# Fitting a minibinder to bacterial cytidine deaminase

The starting design is a 69-residue minibinder that lays its third strand alongside a strand of its target, a bacterial cytidine deaminase, and rests side chains against a neighbouring target helix.

Target sequence: MQIDQKNSNKPLINKLKDGEIKKILKFASDVAQNAYSPYSKFKVGACVLYEDGNAYTGCNVENASYGLTLCAERTAISSAIADGQKSKIVAIAIYSPNAKLCYPCGACRQWIAEFSKDASIIVENAEGKPQIFSIKELLPHTFEL

Starting binder: RYPEVEIDEDDDYTVLVKRPGRPGIAIISADNKDEMRRLLRENRDYLKRKYGLTDDDIAELLRRVDRLR

This is the structural model for those sequences.
Amino acid sequence: MQIDQKNSNKPLINKLKDGEIKKILKFASDVAQNAYSPYSKFKVGACVLYEDGNAYTGCNVENASYGLTLCAERTAISSAIADGQKSKIVAIAIYSPNAKLCYPCGACRQWIAEFSKDASIIVENAEGKPQIFSIKELLPHTFEL
Amino acid sequence: RYPEVEIDEDDDYTVLVKRPGRPGIAIISADNKDEMRRLLRENRDYLKRKYGLTDDDIAELLRRVDRLR
């Protein structure tokens, strides 16, 4: 049994490995190129990884009406839900060619927290390397509302 | 065309599967070659059912793992 070297899920995604982190960041980077952002010119891609080993991508889709813009993270999660995904989010990689340390906005943090309170958020730091935060670190005071 | 498979030997051994008619990519990873071989062999029926791999796909994956450094 692979329990000693793997978590209990099939294909045993329960704790992130470096290869998985690199892959989902690359997927986020690739999909960012597809962003529809004529108003801000800011491209964002996201890749959400679930416990069952499935990963889904999304990019931001802007609208002239500010409130109708979809962030990359929500697009990726929505795709997973539409695919029938029922397991927990393990990690979300977020990438922008326009900025380092591209954190999710407050609304997207609440979206992520809806599906997992212990998801890892992965961004690219200034040195081009993965940097990992927990969703709890990114929501320190939003619950006061 | 489907499934497509990629193995990353630099940091971790990772198999990627794009499944026909479904969004997303399945990520199957292991810490080393021996673990990837064991995963592919011991979980053959699960991988076929869950990810739509054929016996030929699994045999090819095992051959690719054997060729990695």

Binder I25 and I27 form backbone hydrogen bonds with target A55 and G53, respectively, and join binder L16 against target F27. Acidic binder residues meet target K22 and K23, while binder R22 and K50 pair with target D83 and D52.

All structures and binding effects here are predictions drawn from computer-generated interfaces, not measurements. Each candidate makes substitutions in the baseline, the best binder so far, and they carry forward only if the prediction improves.

## Around the paired strands

How would binding shift if the binder took on K18->Y, A26->L and K50->R? It would probably strengthen, and this candidate becomes the baseline. On the third strand, L26 settles against target G53, which alanine only grazed, and loop residue Y18 gains a light touch on target F27. In the first helix, position 50 switches its salt bridge from target D52 to D83, while binder Y51 gains a hydrogen bond to target N54. No single substitution can be given the credit.

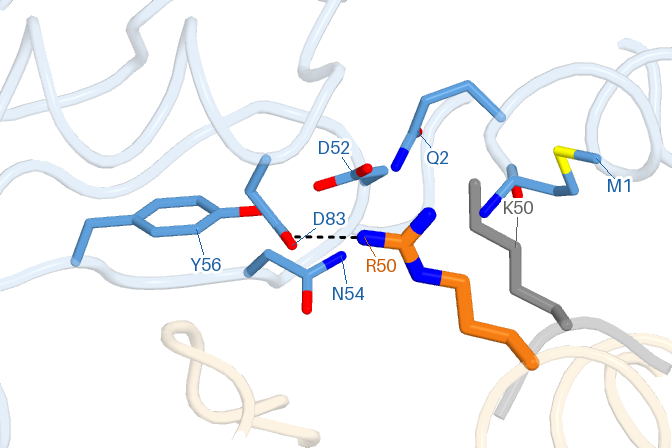
K50->R, with the old side chain gray, the new one orange, and target residues including D52, N54 and D83 blue. Dashes in these pictures mark polar contacts in a single prediction; a bond that most other predictions lack is treated as absent in the text.

Is the effect of N43->V and R50->I on affinity positive, negative, or null? About null, by prediction, so the baseline stays. Valine brushes target L12 much as asparagine did. Isoleucine gives up the salt bridge to target D83, suggesting that this link from the first helix is dispensable.

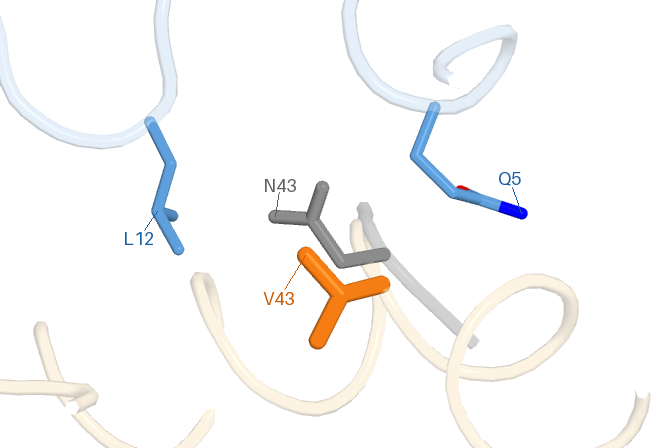
N43->V beside target Q5 and L12.

Do L16->G and S29->M impair binding? Yes, predicted binding is severely impaired. Glycine removes the second-strand side chain that lay against target K23 and F27, while methionine on the third strand extends the contact at target E20 to G19. The binder shifts, and its D8 loses a salt bridge to target K23. Lost packing, a more flexible strand or added bulk could each be responsible.

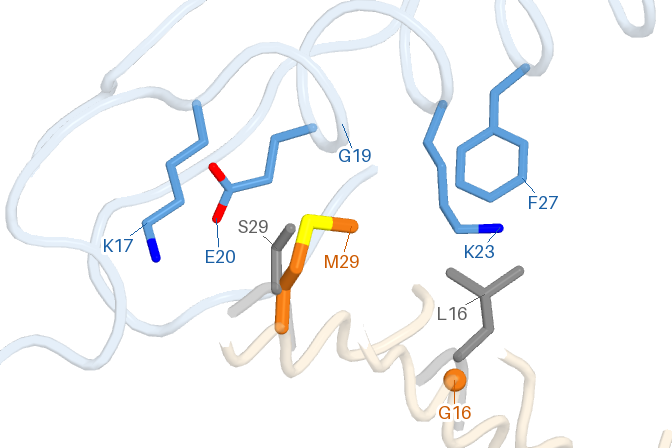
S29->M and L16->G with target G19, E20, K23 and F27.

What would S29->N and E35->F do to binding? It would likely weaken greatly. Asparagine hydrogen-bonds to target E20, but phenylalanine cannot keep the first helix's salt bridge to target K17. The binder moves and its D31 picks up that lysine, apparently without making up the loss.

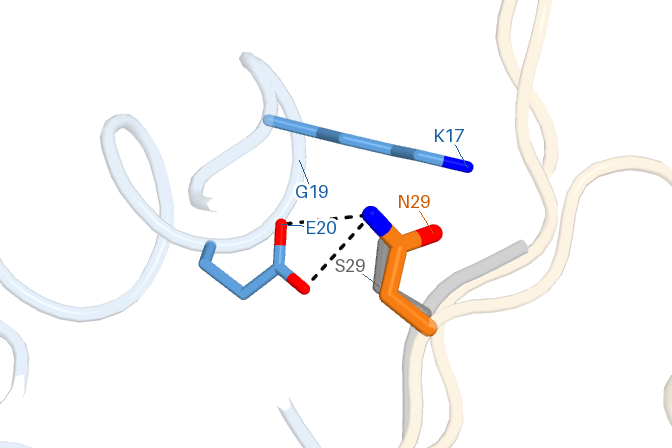
S29->N near target K17, G19 and E20.

Would I25->V with Y46->F raise affinity, lower it, or leave it alone? Computed affinity is about the same, and neither is kept. Valine, branched like isoleucine and well suited to strands, preserves the contact with target F27 and the backbone pairing with target A55. In the first helix, phenylalanine loses tyrosine's hydrogen bond to target N54, at little apparent cost.

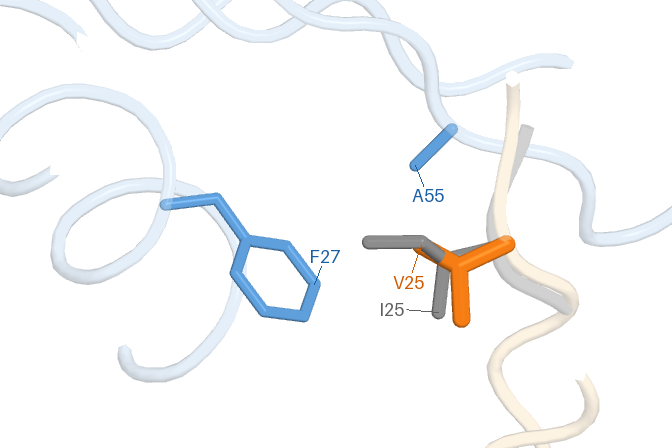
I25->V with target F27 and A55.

## The binder's sheet and adjoining loops

Do V15->L and D57->E impair binding? No, they improve predicted binding, and both enter the baseline. Neither position, in the second strand and second helix respectively, holds a target contact before or after. Elsewhere, binder I27 and I28 gain packing against target E20 and L12, and binder D8 trades target K23 for K22. The benefit may be indirect, but the contacts do not establish its cause.

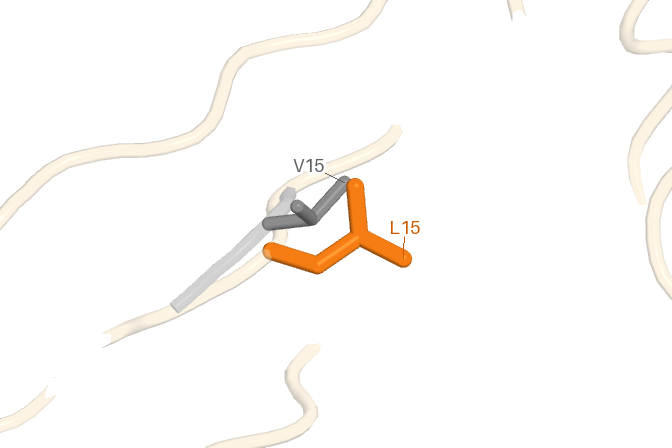
V15->L, with no target residue near enough to draw.

How would binding respond to Y18->A? It would probably strengthen, so alanine joins the baseline. The loop tyrosine only skimmed target F27, and alanine makes no lasting contact. A smaller residue may suit the loop better, though the contacts alone do not explain the gain.

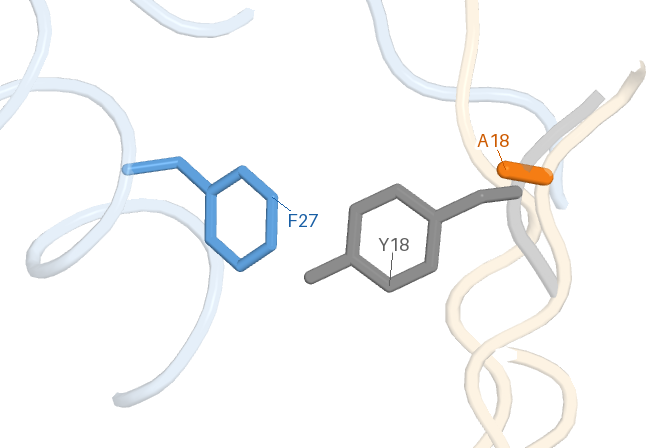
Y18->A near target F27.

Is the effect of I25->F on affinity positive, negative, or null? The prediction is negative. The ring retains target F27 and adds packing against target C47, A55 and T57, but the backbone hydrogen bond to target N54 disappears. So do the salt bridges from binder D12 and R19 to target K22 and D83. Extra bulk on the pairing strand may unsettle the surrounding interface.

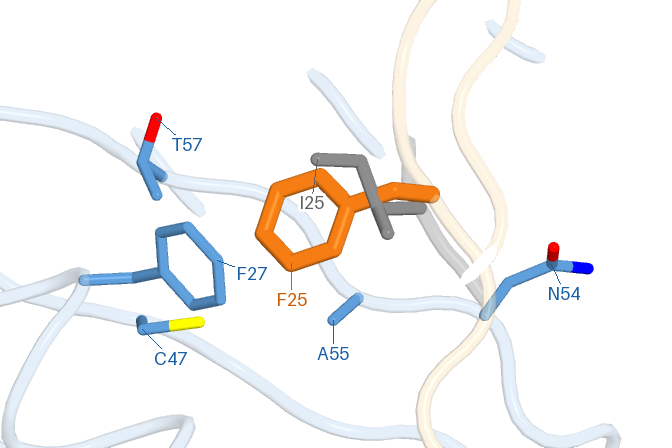
I25->F among target F27, C47, N54, A55 and T57.

Does D10->Q impair binding? Yes, modelled binding falls sharply. This loop residue's salt bridge to target K22 becomes a hydrogen bond, and binder I25 loses its backbone bond to target N54. Glutamine still reaches the lysine, so the negative charge is probably what matters.

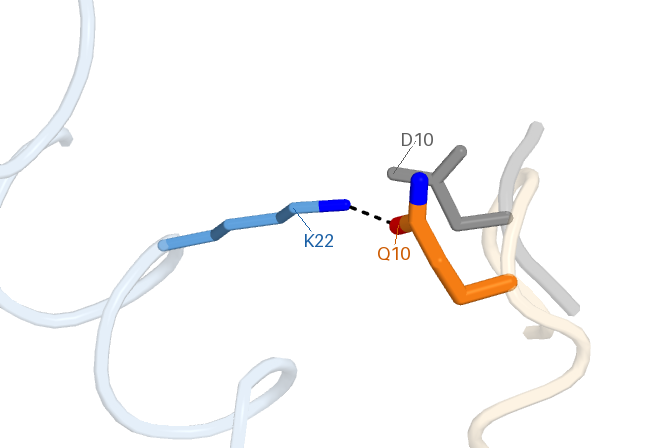
D10->Q beside target K22.

How would binding shift with D12->Q, G24->P and E60->D? It would likely weaken drastically, and the binder can no longer be placed reliably. Binder D12 had rested on target G19 and paired with target K22, whereas E60 in the second helix had no stable contact. Proline might also distort the loop leading into the pairing strand, but these effects cannot be separated.

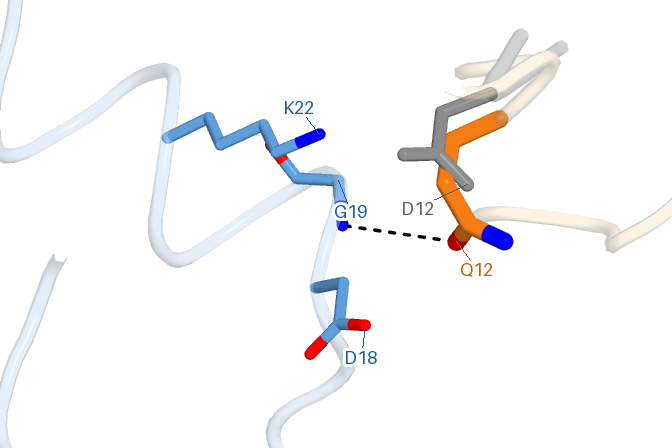
D12->Q with target D18, G19 and K22.

Do R22->Y, I28->H and N43->F raise affinity, lower it, or neither? They are expected to lower it greatly. Tyrosine drops the loop arginine's salt bridge and hydrogen bond to target D83. Binder positions 28 and 43 both leave target L12 as the binder shifts, with histidine meeting target P11 and I13, and phenylalanine target K10 and P11. These new contacts seem poor replacements for the charge pairing and the fit around leucine.

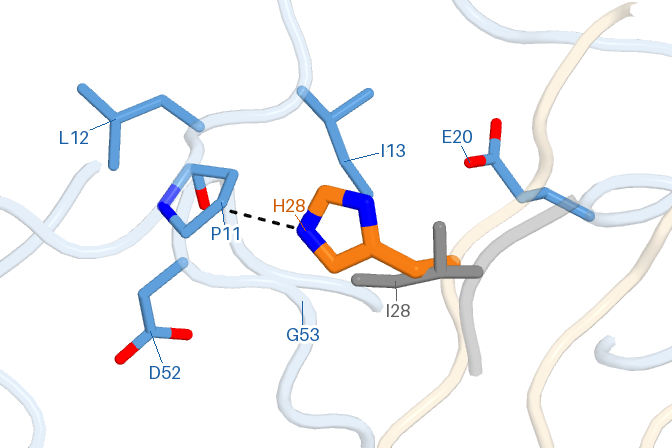
I28->H with target residues including P11, L12 and I13.

Do Y2->P, D10->G and I27->V hinder binding? Yes, predicted binding is weaker. Proline loses a faint contact with target F27, and glycine forfeits the salt bridge to target K22. Valine keeps the strand pairing and the contact with target E20 but no longer packs against target K23, F27 or A55, suggesting that isoleucine's extra carbon is useful here.

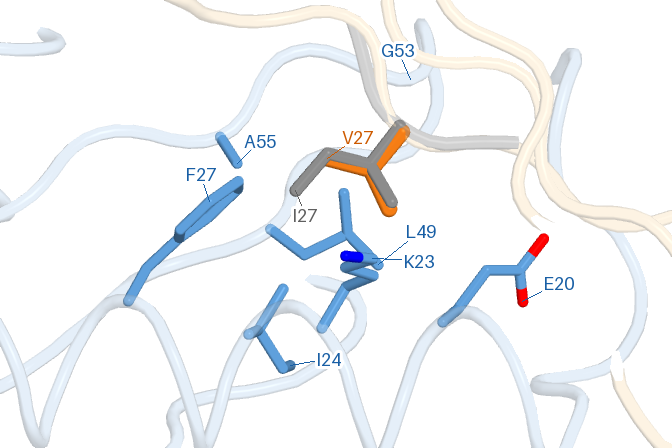
I27->V among target E20, K23, F27, G53 and A55.

What would happen to binding with R19->M? It would likely weaken. Methionine is long but uncharged, so this loop position loses its salt bridge to target D83, and binder R22 loses its hydrogen bond to the same aspartate's backbone. That patch appears to favor positive charge.

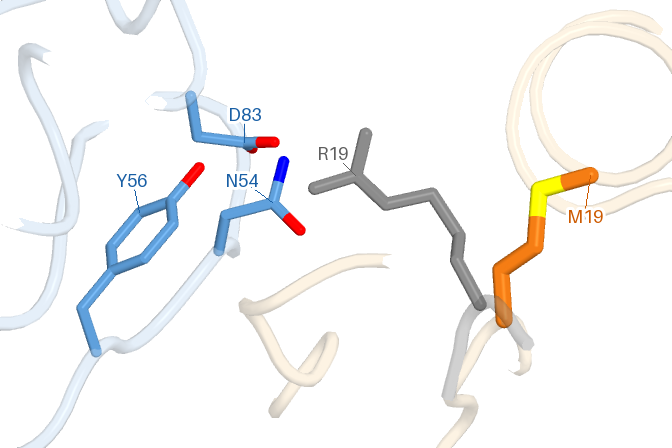
R19->M near target N54, Y56 and D83.

Is the effect of T14->Q on affinity positive, negative, or null? Negative, as modelled. The second-strand threonine only grazed target G19, whereas glutamine hydrogen-bonds to its backbone and presses against it and target K23. However, binder I27 and S29 lose interactions with target E20, so the longer side chain may gain its contacts at the third strand's expense.

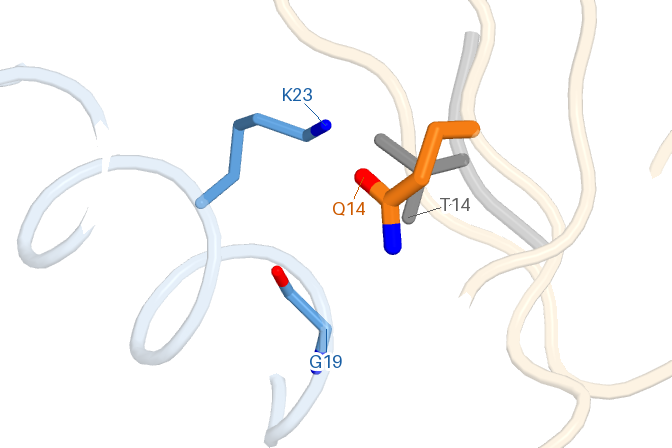
T14->Q beside target G19 and K23.

## The pairing strand and the binder's first helix

Do I25->M, I27->Q and Y51->Q impair binding? Yes, the predicted loss is large, and no dependable bound arrangement emerges. The isoleucines had covered target F27 while pairing with the target strand, and binder Y51 had hydrogen-bonded to target N54. Polar glutamine at position 27 plausibly suits that greasy surface poorly, though its share of the loss is unknown.

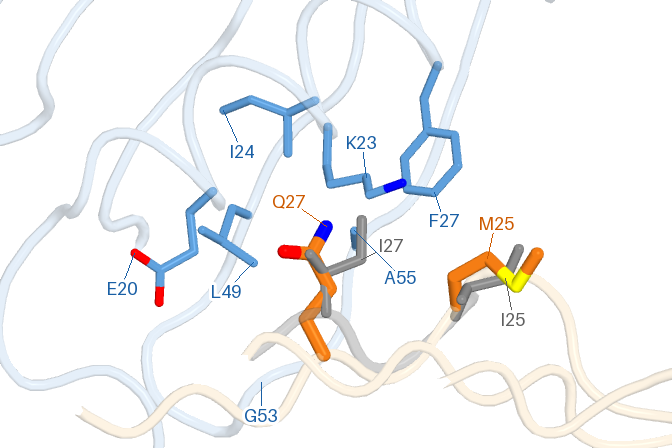
I27->Q and I25->M with target residues including K23, F27, G53 and A55.

How would binding shift with S29->N alone? It would probably weaken. Serine nestles against target G19 and E20 and hydrogen-bonds with the latter. Asparagine still touches target E20 but forms a backbone hydrogen bond with target K17 instead, while binder D8 and D12 lose their salt bridges to target K22. Together with the methionine candidate, this suggests that space here is limited.

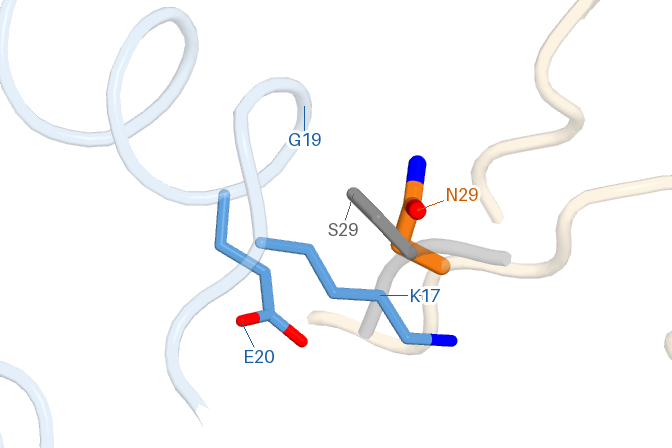
S29->N with target K17, G19 and E20.

Would P23->D, I25->L and R49->M raise affinity, lower it, or leave it alone? Computed affinity drops steeply. In the loop, aspartate keeps proline's contact with target Y56 but not with target D83, whose like charge may repel it. Leucine retains target F27 but loses the backbone bond to target N54, and methionine gives up a glancing contact with target N7. Any of these could contribute.

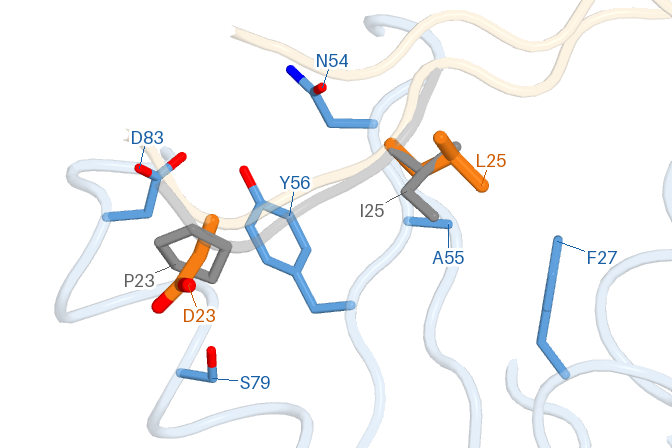
I25->L and P23->D with target F27, N54, Y56 and D83.

Do L16->Y and Y51->D impair binding? Yes, predicted binding suffers badly. Tyrosine adds target F27 to leucine's contact with target K23, and aspartate still hydrogen-bonds to target N54, so the direct contacts explain little. Binder R22, P23 and I25 lose interactions with target D83, Y56 and N54, perhaps because of the added bulk or a new negative charge near target D52.

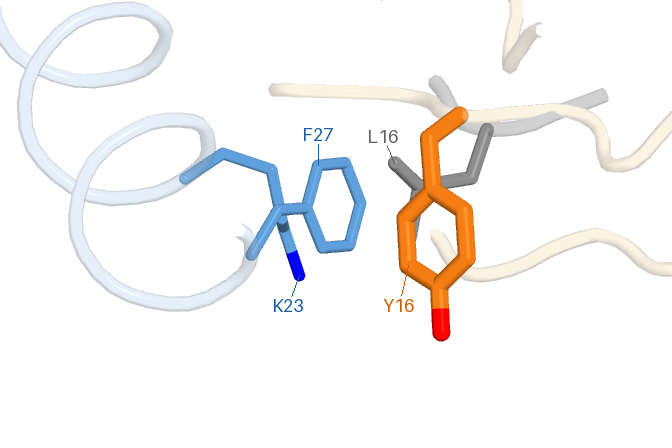
L16->Y beside target K23 and F27.

How would binding change with Y2->R and Y46->E? It would likely weaken greatly. Arginine loses a light touch on target F27. Binder Y46 had leaned on target L12 and hydrogen-bonded to the backbone of target D52. Glutamate instead bonds to target N54 and brings its charge close to target D52, so repulsion and lost packing are both plausible causes.

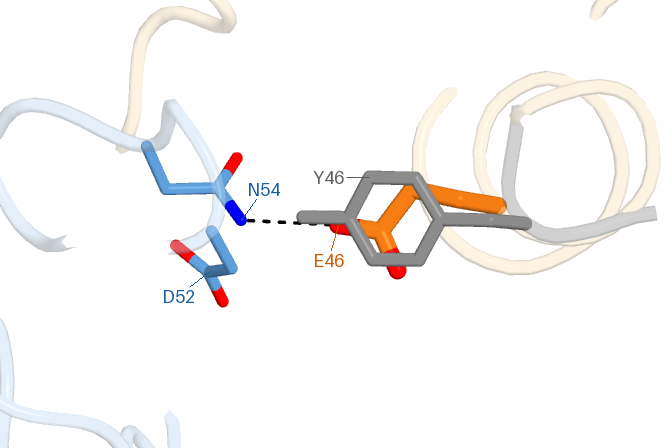
Y46->E near target D52 and N54, with the old binder laid onto the new pose.

## The whole interface

The best design is the Y18->A candidate, which is predicted to bind far better than the starting design. Relative to the start, it carries V15->L, K18->A, A26->L, K50->R and D57->E.

Final binder: RYPEVEIDEDDDYTLLVARPGRPGILIISADNKDEMRRLLRENRDYLKRRYGLTDDEIAELLRRVDRLR

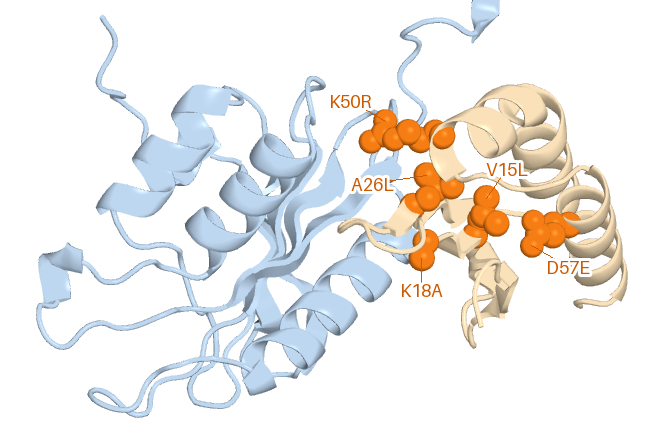
The final complex, with the target pale blue, the binder pale orange, and side chains that differ from the start as orange spheres.

The predictions favor a binder strand paired with target G53 and A55, bearing branched hydrophobic side chains toward target F27. Isoleucine suits binder positions 25 and 27, and valine appears tolerable at 25. Around this core, the favored design sets binder L16 against target K23, binder I28, N43 and Y46 against target L12, and a small serine at binder position 29 against target E20.

They also favor complementary charges at the edges: binder acids, especially D10, facing target K22, and binder R19 and R22 facing target D83. They argue against neutralizing binder positions 10 or 19, against bulkier side chains at 14, 18, 25 or 29, and, less certainly, against placing acids near target D52 or D83. Across these predictions, a new contact is seldom worth disturbing the strand pairing and salt bridges around it.